# Mutating a nanobody against a YtzH-like protein

Target, a YtzH-like protein from Bacillaceae: MPLDYQNQVTLLKDLLSEHQTECCGTAAECEQIERLIKSLMVNANVNDHVKNVLMNIYDYSQSSKNASELNSHISSQQENLTHWIQEIDSFS

Starting nanobody, numbered sequentially along the chain: EVQLQASGGGLVQAGGSLRLSCAASRSPGPPLLMGWYRQAPGKQRELVASISLRGPTNYPDSVKGRFAISRDNAENTVYLQMNSLKPEDTAVYYCNTVDQDLEQFWGQGTQVTVSS

Co-folded model of the target and the binder:
């Protein structure tokens, strides 16, 4: 069975909060973020604002995964991570 | 594959407490998310509580302040402490896990009945 919307949002927030608080992460976490976003984007109830936030997070996960120094990249994105986590809290 | 064994349900009077537990076996690693859902007759299954591997929790307003979720990562077990129970809490309660491959697993459910 597919993950429901609430589980996907909760898990996305958890992964981003790890990157925010620890200022480090892994390529596997970036891939989990990408998979969650792809699944959320096909949900018919996702409005344009939510889609825009998800697209920004997707771009972050792509750039983080491809960065030559992953943890330095994550650290440089702290303002965005804080913003996106606050936006995710409003997705309910 | 992951197997979930839930216990702790039963009949309790309004204002009472129950503690549910659910152990995950055959999990290749600690689940990313563990939680409890409930389904009352004629209603859709709804989230009651979730707890991520890192500790953050979520509750709907209907149970916030009355229910507390916790997990034991060494035993891959999730608990739900339910206090100040109301007749509206009567439902079948299901435990749930999401593994590191984002696969979801469900327990068989345990009945909680709150009498007035």
């Amino acid at each position: 069975m597919p993950l429901d919307y609430q589980n996907q949002v909760t898990l996305l927030k958890d992964l981003l909060s790890e990157h925010q608080t620890e200022c480090c992460g892994t390529a596997a976490e970036c891939e989990q973020i990408e998979r969650l976003i792809k699944s959320l984007m096909v949900n018919a109830n996702v409005n344009d604002h939510v889609k825009n936030v998800l697209m920004n997070i997707y771009d972050y996960s792509q750039s983080s995964k491809n960065a030559s120094e992953l943890n330095s990249h994550i650290s440089s994105q702290q303002e965005n991570l804080t913003h996106w986590i606050q936006e995710i809290d409003s997705f309910s | 594959e992951v197997q979930l064994q839930a216990s702790g349900g039963g009949l309790v009077q309004a204002g009472g407490s129950l503690r549910l537990s659910c152990a995950a076996s055959r999990s290749p690693g600690p689940p990313l998310l563990m939680g409890w859902y409930r389904q009352a007759p004629g209603k859709q299954r709804e989230l009651v509580a979730s707890i991520s591997l890192r500790g953050p929790t979520n509750y709907p307003d209907s149970v916030k302040g009355r229910f507390a979720i916790s997990r034991d990562n060494a035993e891959n077990t999730v608990y739900l402490q339910m206090n100040s129970l109301k007749p509206e809490d009567t439902a079948v309660y299901y435990c749930n896990t999401v593994d590191q491959d984002l696969e979801q697993f469900w327990g068989q459910g345990t009945q909680v009945t709150v009498s007035s």

All structures and binding outcomes here are computed predictions, and none was measured experimentally.

## 1. Q104I

The first parent, meaning the best design so far, was the starting nanobody. Its Q104, in CDR3, lay against target L3 and hydrogen-bonded to target N7 and the backbone of P2. Against this parent, Q104I likely lost on binding.

The mutant could not be placed on the target with confidence. Isoleucine cannot form side-chain hydrogen bonds, which may have mattered in this pose.

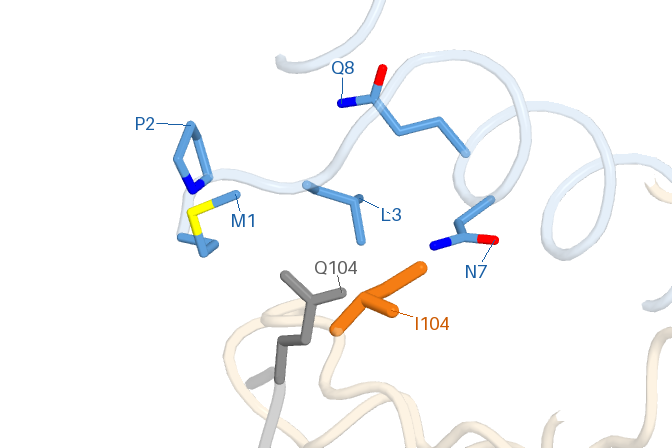
Q104I near target M1, P2, L3, N7 and Q8, with the old side chain in gray, the new one in orange and target residues in blue. In every panel, a dashed line is a polar contact in that particular model; only those that persist from model to model count as bonds in the text.

## 2. L33F

L33, in CDR1, rested against target N7. In the prediction, the L33F mutant seemed to bind far less strongly than the parent.

No reliable binding arrangement emerged. Phenylalanine is hydrophobic like leucine, but its broad, rigid ring may not have fitted against the target helix.

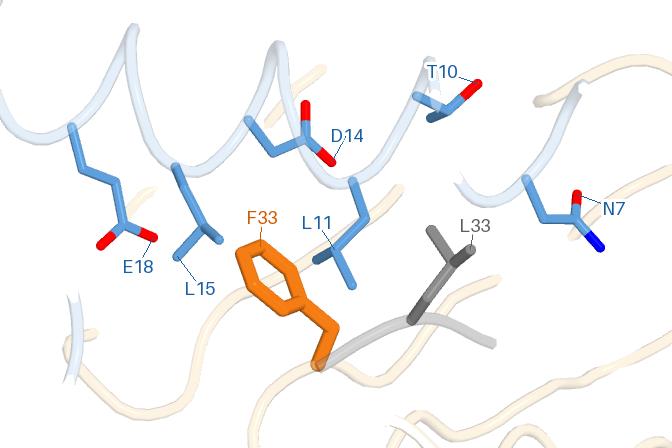
L33F with target N7, T10, L11, D14, L15 and E18.

## 3. Q100D/D101E

In CDR3, Q100 and D101 made backbone hydrogen bonds with target Q32 and R35, respectively. The nanobody was modified by Q100D/D101E, and its predicted affinity rose.

D100 kept the bond to Q32, while E101 only grazed R35. Extra negative charge near that arginine may have helped, but the contacts did not explain the gain, and neither mutation was tested alone. The double mutant became the parent.

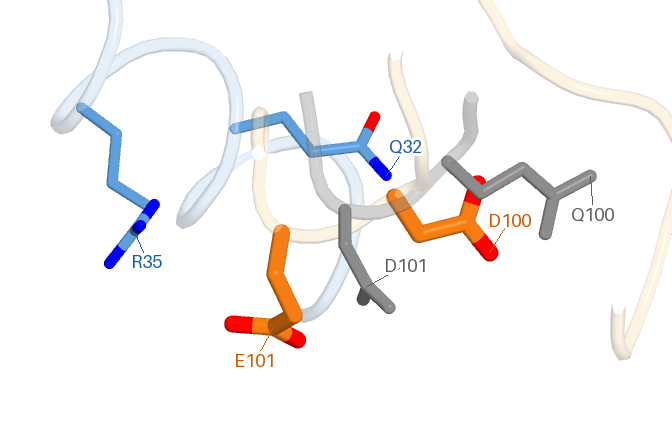
Q100D/D101E beside target Q32 and R35.

## 4. L32I

L32, in CDR1, made only glancing contact with target L11 and Q32. Compared with the parent, L32I was predicted to lose on binding.

I32 settled against L11, so the contacts gave no clear reason for the loss. Isoleucine branches closer to the backbone than leucine, which perhaps suited the loop less well in this pose.

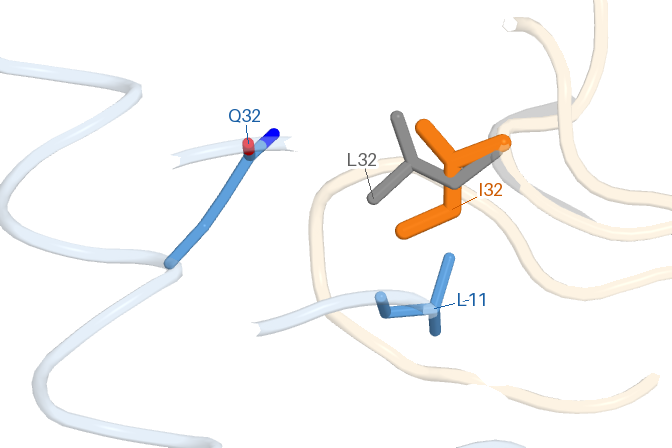
L32I facing target L11 and Q32.

## 5. L102I

L102, in CDR3, nestled against target R35 and L36. The L102I mutant appeared, by prediction, to bind about as strongly as the parent.

I102 retained both contacts and reached Q32, while nanobody V98 lost its packing with target L3. A hydrophobic side chain of the same size apparently served equally well. The parent kept its leucine.

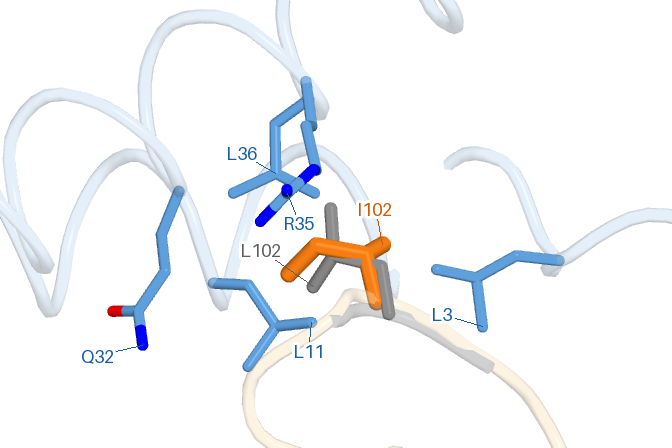
L102I among target L3, L11, Q32, R35 and L36.

## 6. L102N

L102N put a polar amide in place of the same leucine, next to target R35 and L36. With this change, computed affinity fell sharply.

The modelled complex was too uncertain to read contacts from. Asparagine is close to leucine in size, so the contrast with isoleucine suggested that the site needed a nonpolar surface.

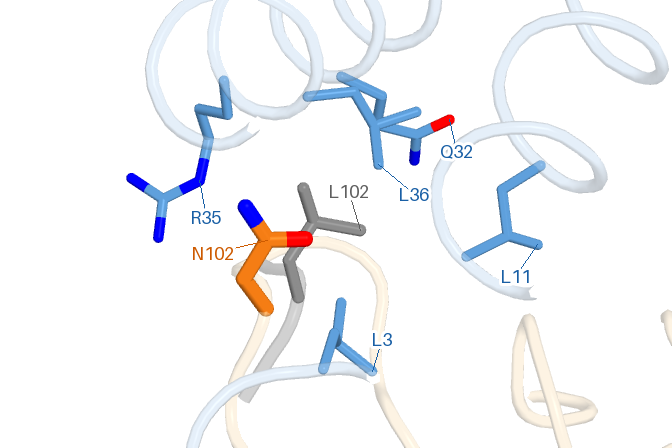
L102N laid onto the parent's pose, with target L3, L11, Q32, R35 and L36.

## 7. N58E

In the parent, N58 of CDR2 hydrogen-bonded to target N7 and T10. Against that design, N58E likely lost on binding by a wide margin.

The mutant found no dependable position on the target. Glutamate is longer than asparagine and negatively charged, and either property could have been unwelcome on a helix that also carried the acidic D14.

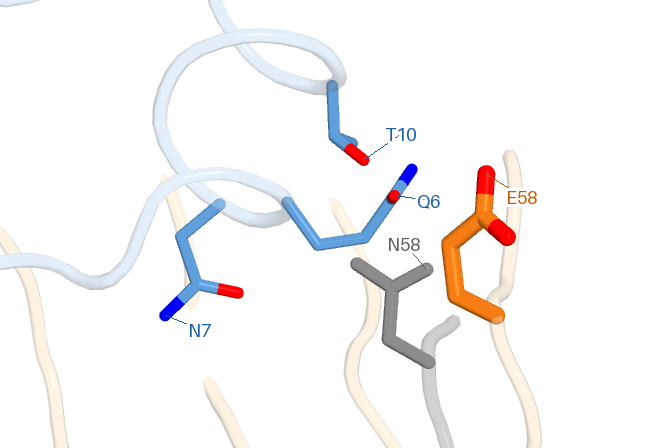
N58E near target Q6, N7 and T10.

## 8. P56T/N58I

P56T/N58I changed CDR2 at P56, which brushed target T10 and D14, and at N58, the partner of target N7 and T10. The double mutant seemed to match the parent in predicted binding.

T56 met T10 and hydrogen-bonded to D14, while I58 lay against Q6 and N7. Gains at one position may have offset losses at the other, or both mutations may have been neutral. Either way, the hydrogen bonds of N58 were dispensable in this combination. Neither mutation was kept.

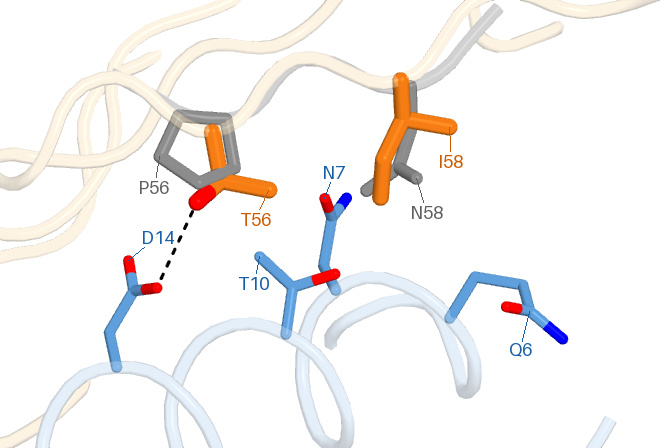
P56T/N58I alongside target Q6, N7, T10 and D14.

## 9. R54N

R54, in CDR2, lay along target D14 and E18 and formed a salt bridge with E18. When the nanobody was altered by R54N, its expected affinity dropped.

N54 touched D14 and made both backbone and side-chain hydrogen bonds with it, but the E18 salt bridge disappeared, as did the packing of nanobody V98 with target L3. A short, neutral amide was probably a poor substitute for a long, positive side chain on this acidic patch.

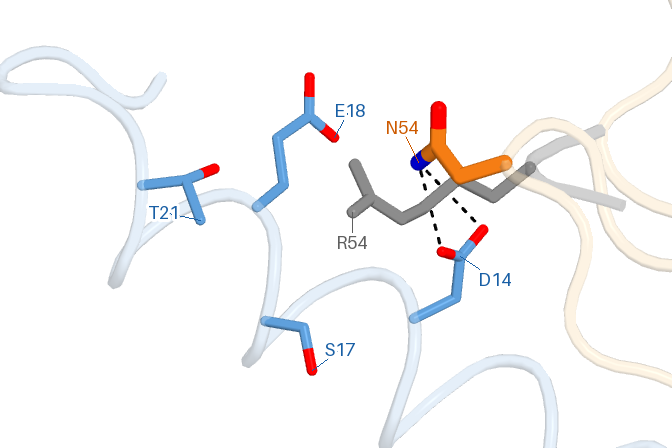
R54N with target D14, S17, E18 and T21.

## 10. S50R

S50, in CDR2, hydrogen-bonded to target N7. Relative to the parent, S50R was predicted to lose heavily on binding.

Where the mutant sat on the target was left unresolved. Serine can make a hydrogen bond in very little space, and arginine was probably too large to replace it, even on a target rich in acidic residues.

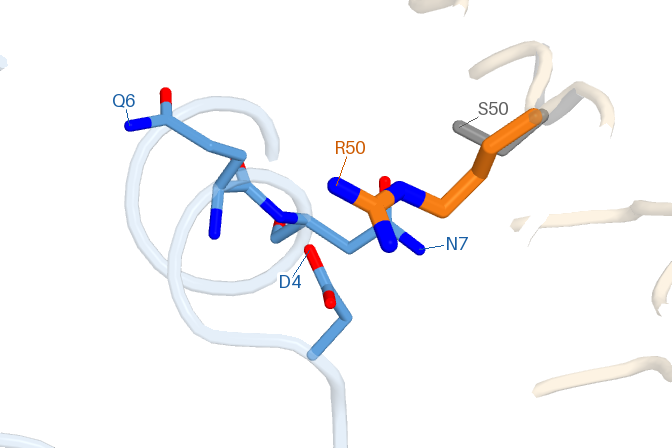
S50R laid onto the parent's pose, near target D4, Q6 and N7.

## 11. L32F

L32F introduced an aromatic ring where CDR1 lightly touched target L11 and Q32. The mutant appeared to bind far more weakly than the parent in the model.

No trustworthy pose was obtained. The leucine's light contact did not necessarily mean there was room to spare. Together with L32I, this suggested a position sensitive to side-chain shape.

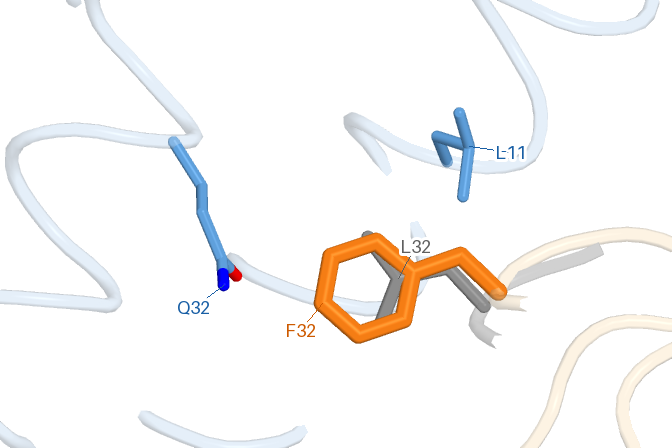
L32F beside target L11 and Q32.

## 12. L102A

L102A trimmed the CDR3 leucine that met target R35 and L36 down to a methyl group. Predicted affinity fell steeply with this mutation.

The prediction did not settle on a credible complex. With isoleucine tolerated and both asparagine and alanine strongly disfavored, position 102 seemed to need hydrophobic character and enough bulk to reach the target.

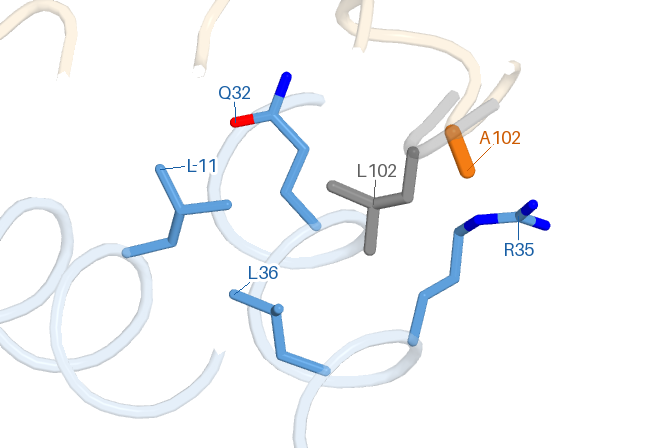
L102A laid onto the parent's pose, with target L11, Q32, R35 and L36.

## 13. P56F

P56, in CDR2, still only skimmed target T10 and D14. Against the parent, P56F likely won on binding.

F56 spread over K13, D14 and S17. Elsewhere, nanobody R54 gained a backbone hydrogen bond to target D14, and nanobody E101 formed a salt bridge with target R35. The ring probably covered helix surface that proline could not reach, since even charged residues offer carbon atoms to pack against. P56F joined Q100D/D101E in the new parent.

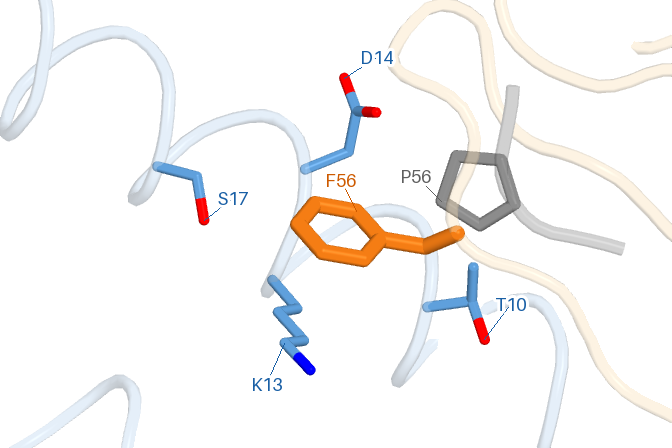
P56F with target T10, K13, D14 and S17.

## 14. F56Y

F56Y added a hydroxyl to the ring lying across target K13, D14 and S17. The mutant seemed to bind about as well as the parent, according to the prediction.

Y56 preserved that packing and hydrogen-bonded to S17. The ring probably supplied most of the benefit, as an exposed hydrogen bond often does little more than replace one with water. Phenylalanine stayed.

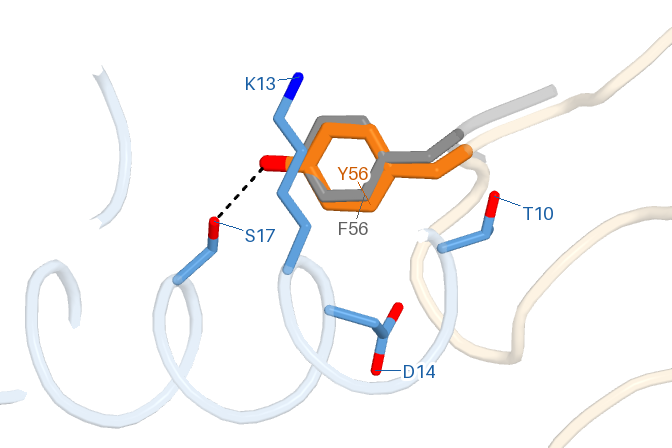
F56Y with target T10, K13, D14 and S17.

## 15. L53N/Q104W

L53, in CDR2, was in faint contact with target D14. Q104, in CDR3, touched target L3 and now hydrogen-bonded to the backbone of M1. The nanobody received L53N/Q104W, and its computed affinity plunged.

The mutant's placement was unreliable. Tryptophan may have crowded the target's N-terminus, or asparagine may have unsettled CDR2, but the pair could not be separated.

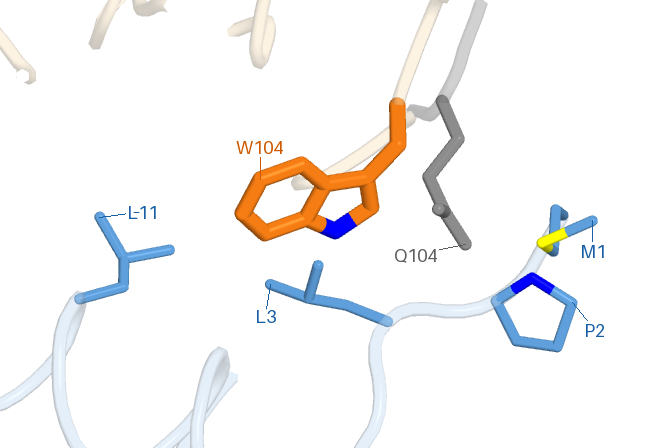
Q104W near target M1, P2, L3 and L11.

## 16. V98F

V98, in CDR3, sat just within reach of target L3 and L11. Set against the parent, V98F was expected to lose badly on binding.

F98 did pack with L3, but nanobody R45, in the framework, lost contact with target M1, and nanobody N58 lost contact with target Q6. The larger side chain may have made its own contact at the cost of the fit elsewhere.

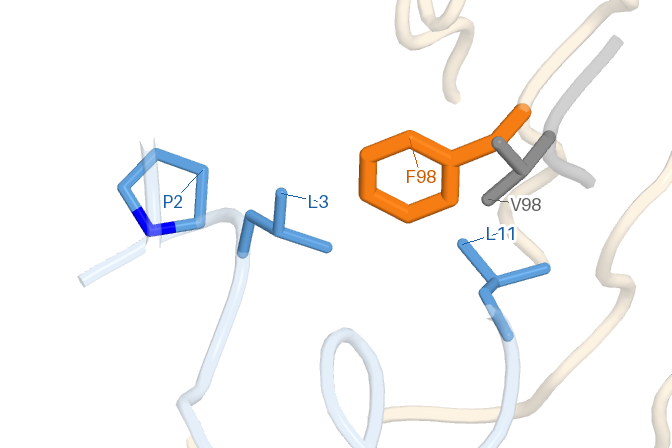
V98F facing target P2, L3 and L11.

## 17. S52L

S52, in CDR2, touched target D14 and hydrogen-bonded to it. The S52L mutant seemed, in the model, to bind more strongly than the parent.

The pose shifted, and L52 lay against D14, L15 and E18. Nanobody L32 now packed with target L11 and Q32, and nanobody R54 hydrogen-bonded to the backbone of target C24. In exchange, nanobody L33 lost target N7 and L11, and framework Y37 lost target M1.

Reaching the hydrophobic L15 may have been worth more than the serine's hydrogen bond, although the gain could have come from the whole rearrangement. S52L was carried forward.

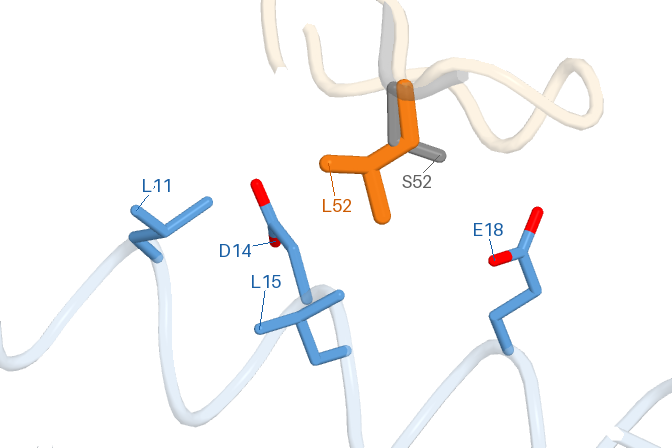
S52L with target L11, D14, L15 and E18, the old nanobody laid onto the new pose.

## 18. L32I

L32 now sat firmly against target L11 and Q32. The L32I mutation was made again in this parent, and predicted affinity held steady.

I32 kept Q32 but not L11, which neighboring nanobody L33 picked up. That compensation may explain why a mutation that was unfavorable in the earlier pose was tolerated here. It was not kept.

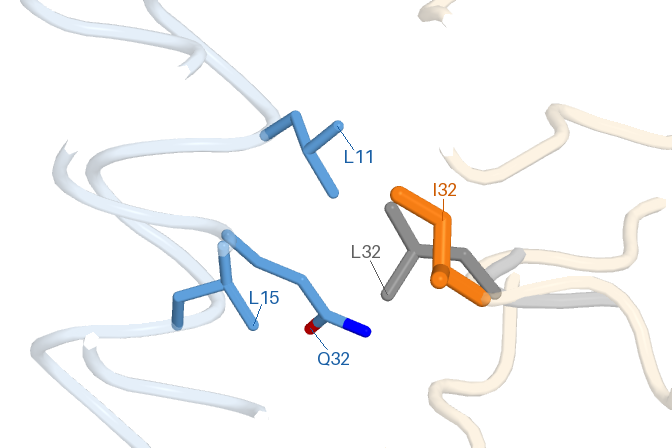
L32I among target L11, L15 and Q32.

## 19. Q104I

Q104 now touched target L3 and shared a backbone-to-backbone hydrogen bond with M1. Against this parent, Q104I likely tied on binding.

I104 kept that bond and lay against both M1 and L3. A bond between backbones does not require glutamine's amide, which may be why the mutation cost less than in the starting design. The parent was unchanged.

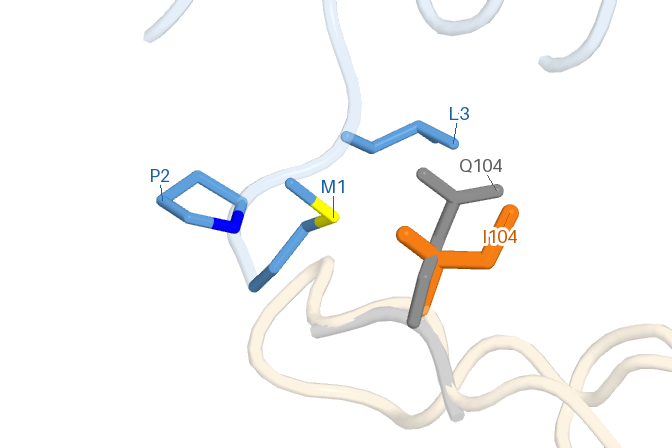
Q104I beside target M1, P2 and L3.

## The best design and what the target favors

The best design carried S52L/P56F/Q100D/D101E. It had a confidently modelled interface and was predicted to bind far better than the starting nanobody.

Final sequence: EVQLQASGGGLVQAGGSLRLSCAASRSPGPPLLMGWYRQAPGKQRELVASILLRGFTNYPDSVKGRFAISRDNAENTVYLQMNSLKPEDTAVYYCNTVDDELEQFWGQGTQVTVSS

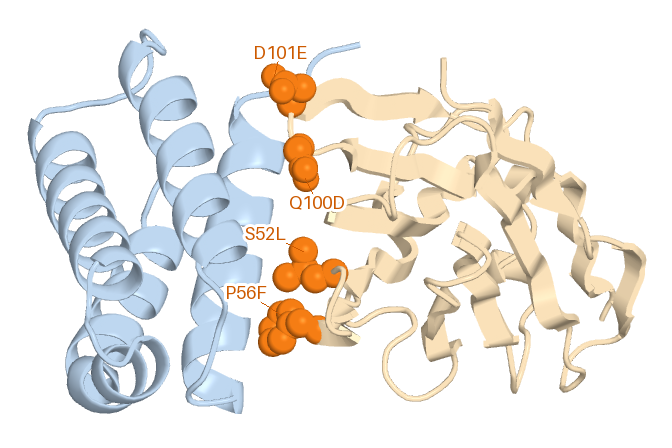
The final complex, with the target in pale blue, the nanobody in pale orange and side chains differing from the start as orange spheres.

Along the target helix bearing D14 to E18, the predictions favored nonpolar packing beside a positive charge. Nanobody L52 covered target D14, L15 and E18, and F56 covered D14, S17 and E18. Tyrosine had served as well as phenylalanine at 56. Nanobody R54 formed salt bridges with target E18 and E29, while N58 hydrogen-bonded to D14.

At the target's hydrophobic residues, the predictions favored moderate aliphatic side chains: nanobody L32 against L11, V98 against L3, and L102 against L36, where isoleucine had also been tolerated. The acidic D100/E101 pair was favored near target Q32 and R35, although only D100 made clear contacts in the final model, through its backbone. The nanobody's 102–104 stretch held the target's N-terminus largely through backbone hydrogen bonds, and in the final pose position 104 accepted glutamine or isoleucine.

The predictions argued against phenylalanine at nanobody positions 32, 33 and 98, arginine at 50, asparagine at 54, glutamate at 58, and a tiny or polar residue at 102. All of these were tested before the pose shifted, and the repeats of L32I and Q104I showed that a mutation's predicted effect could change with its parent.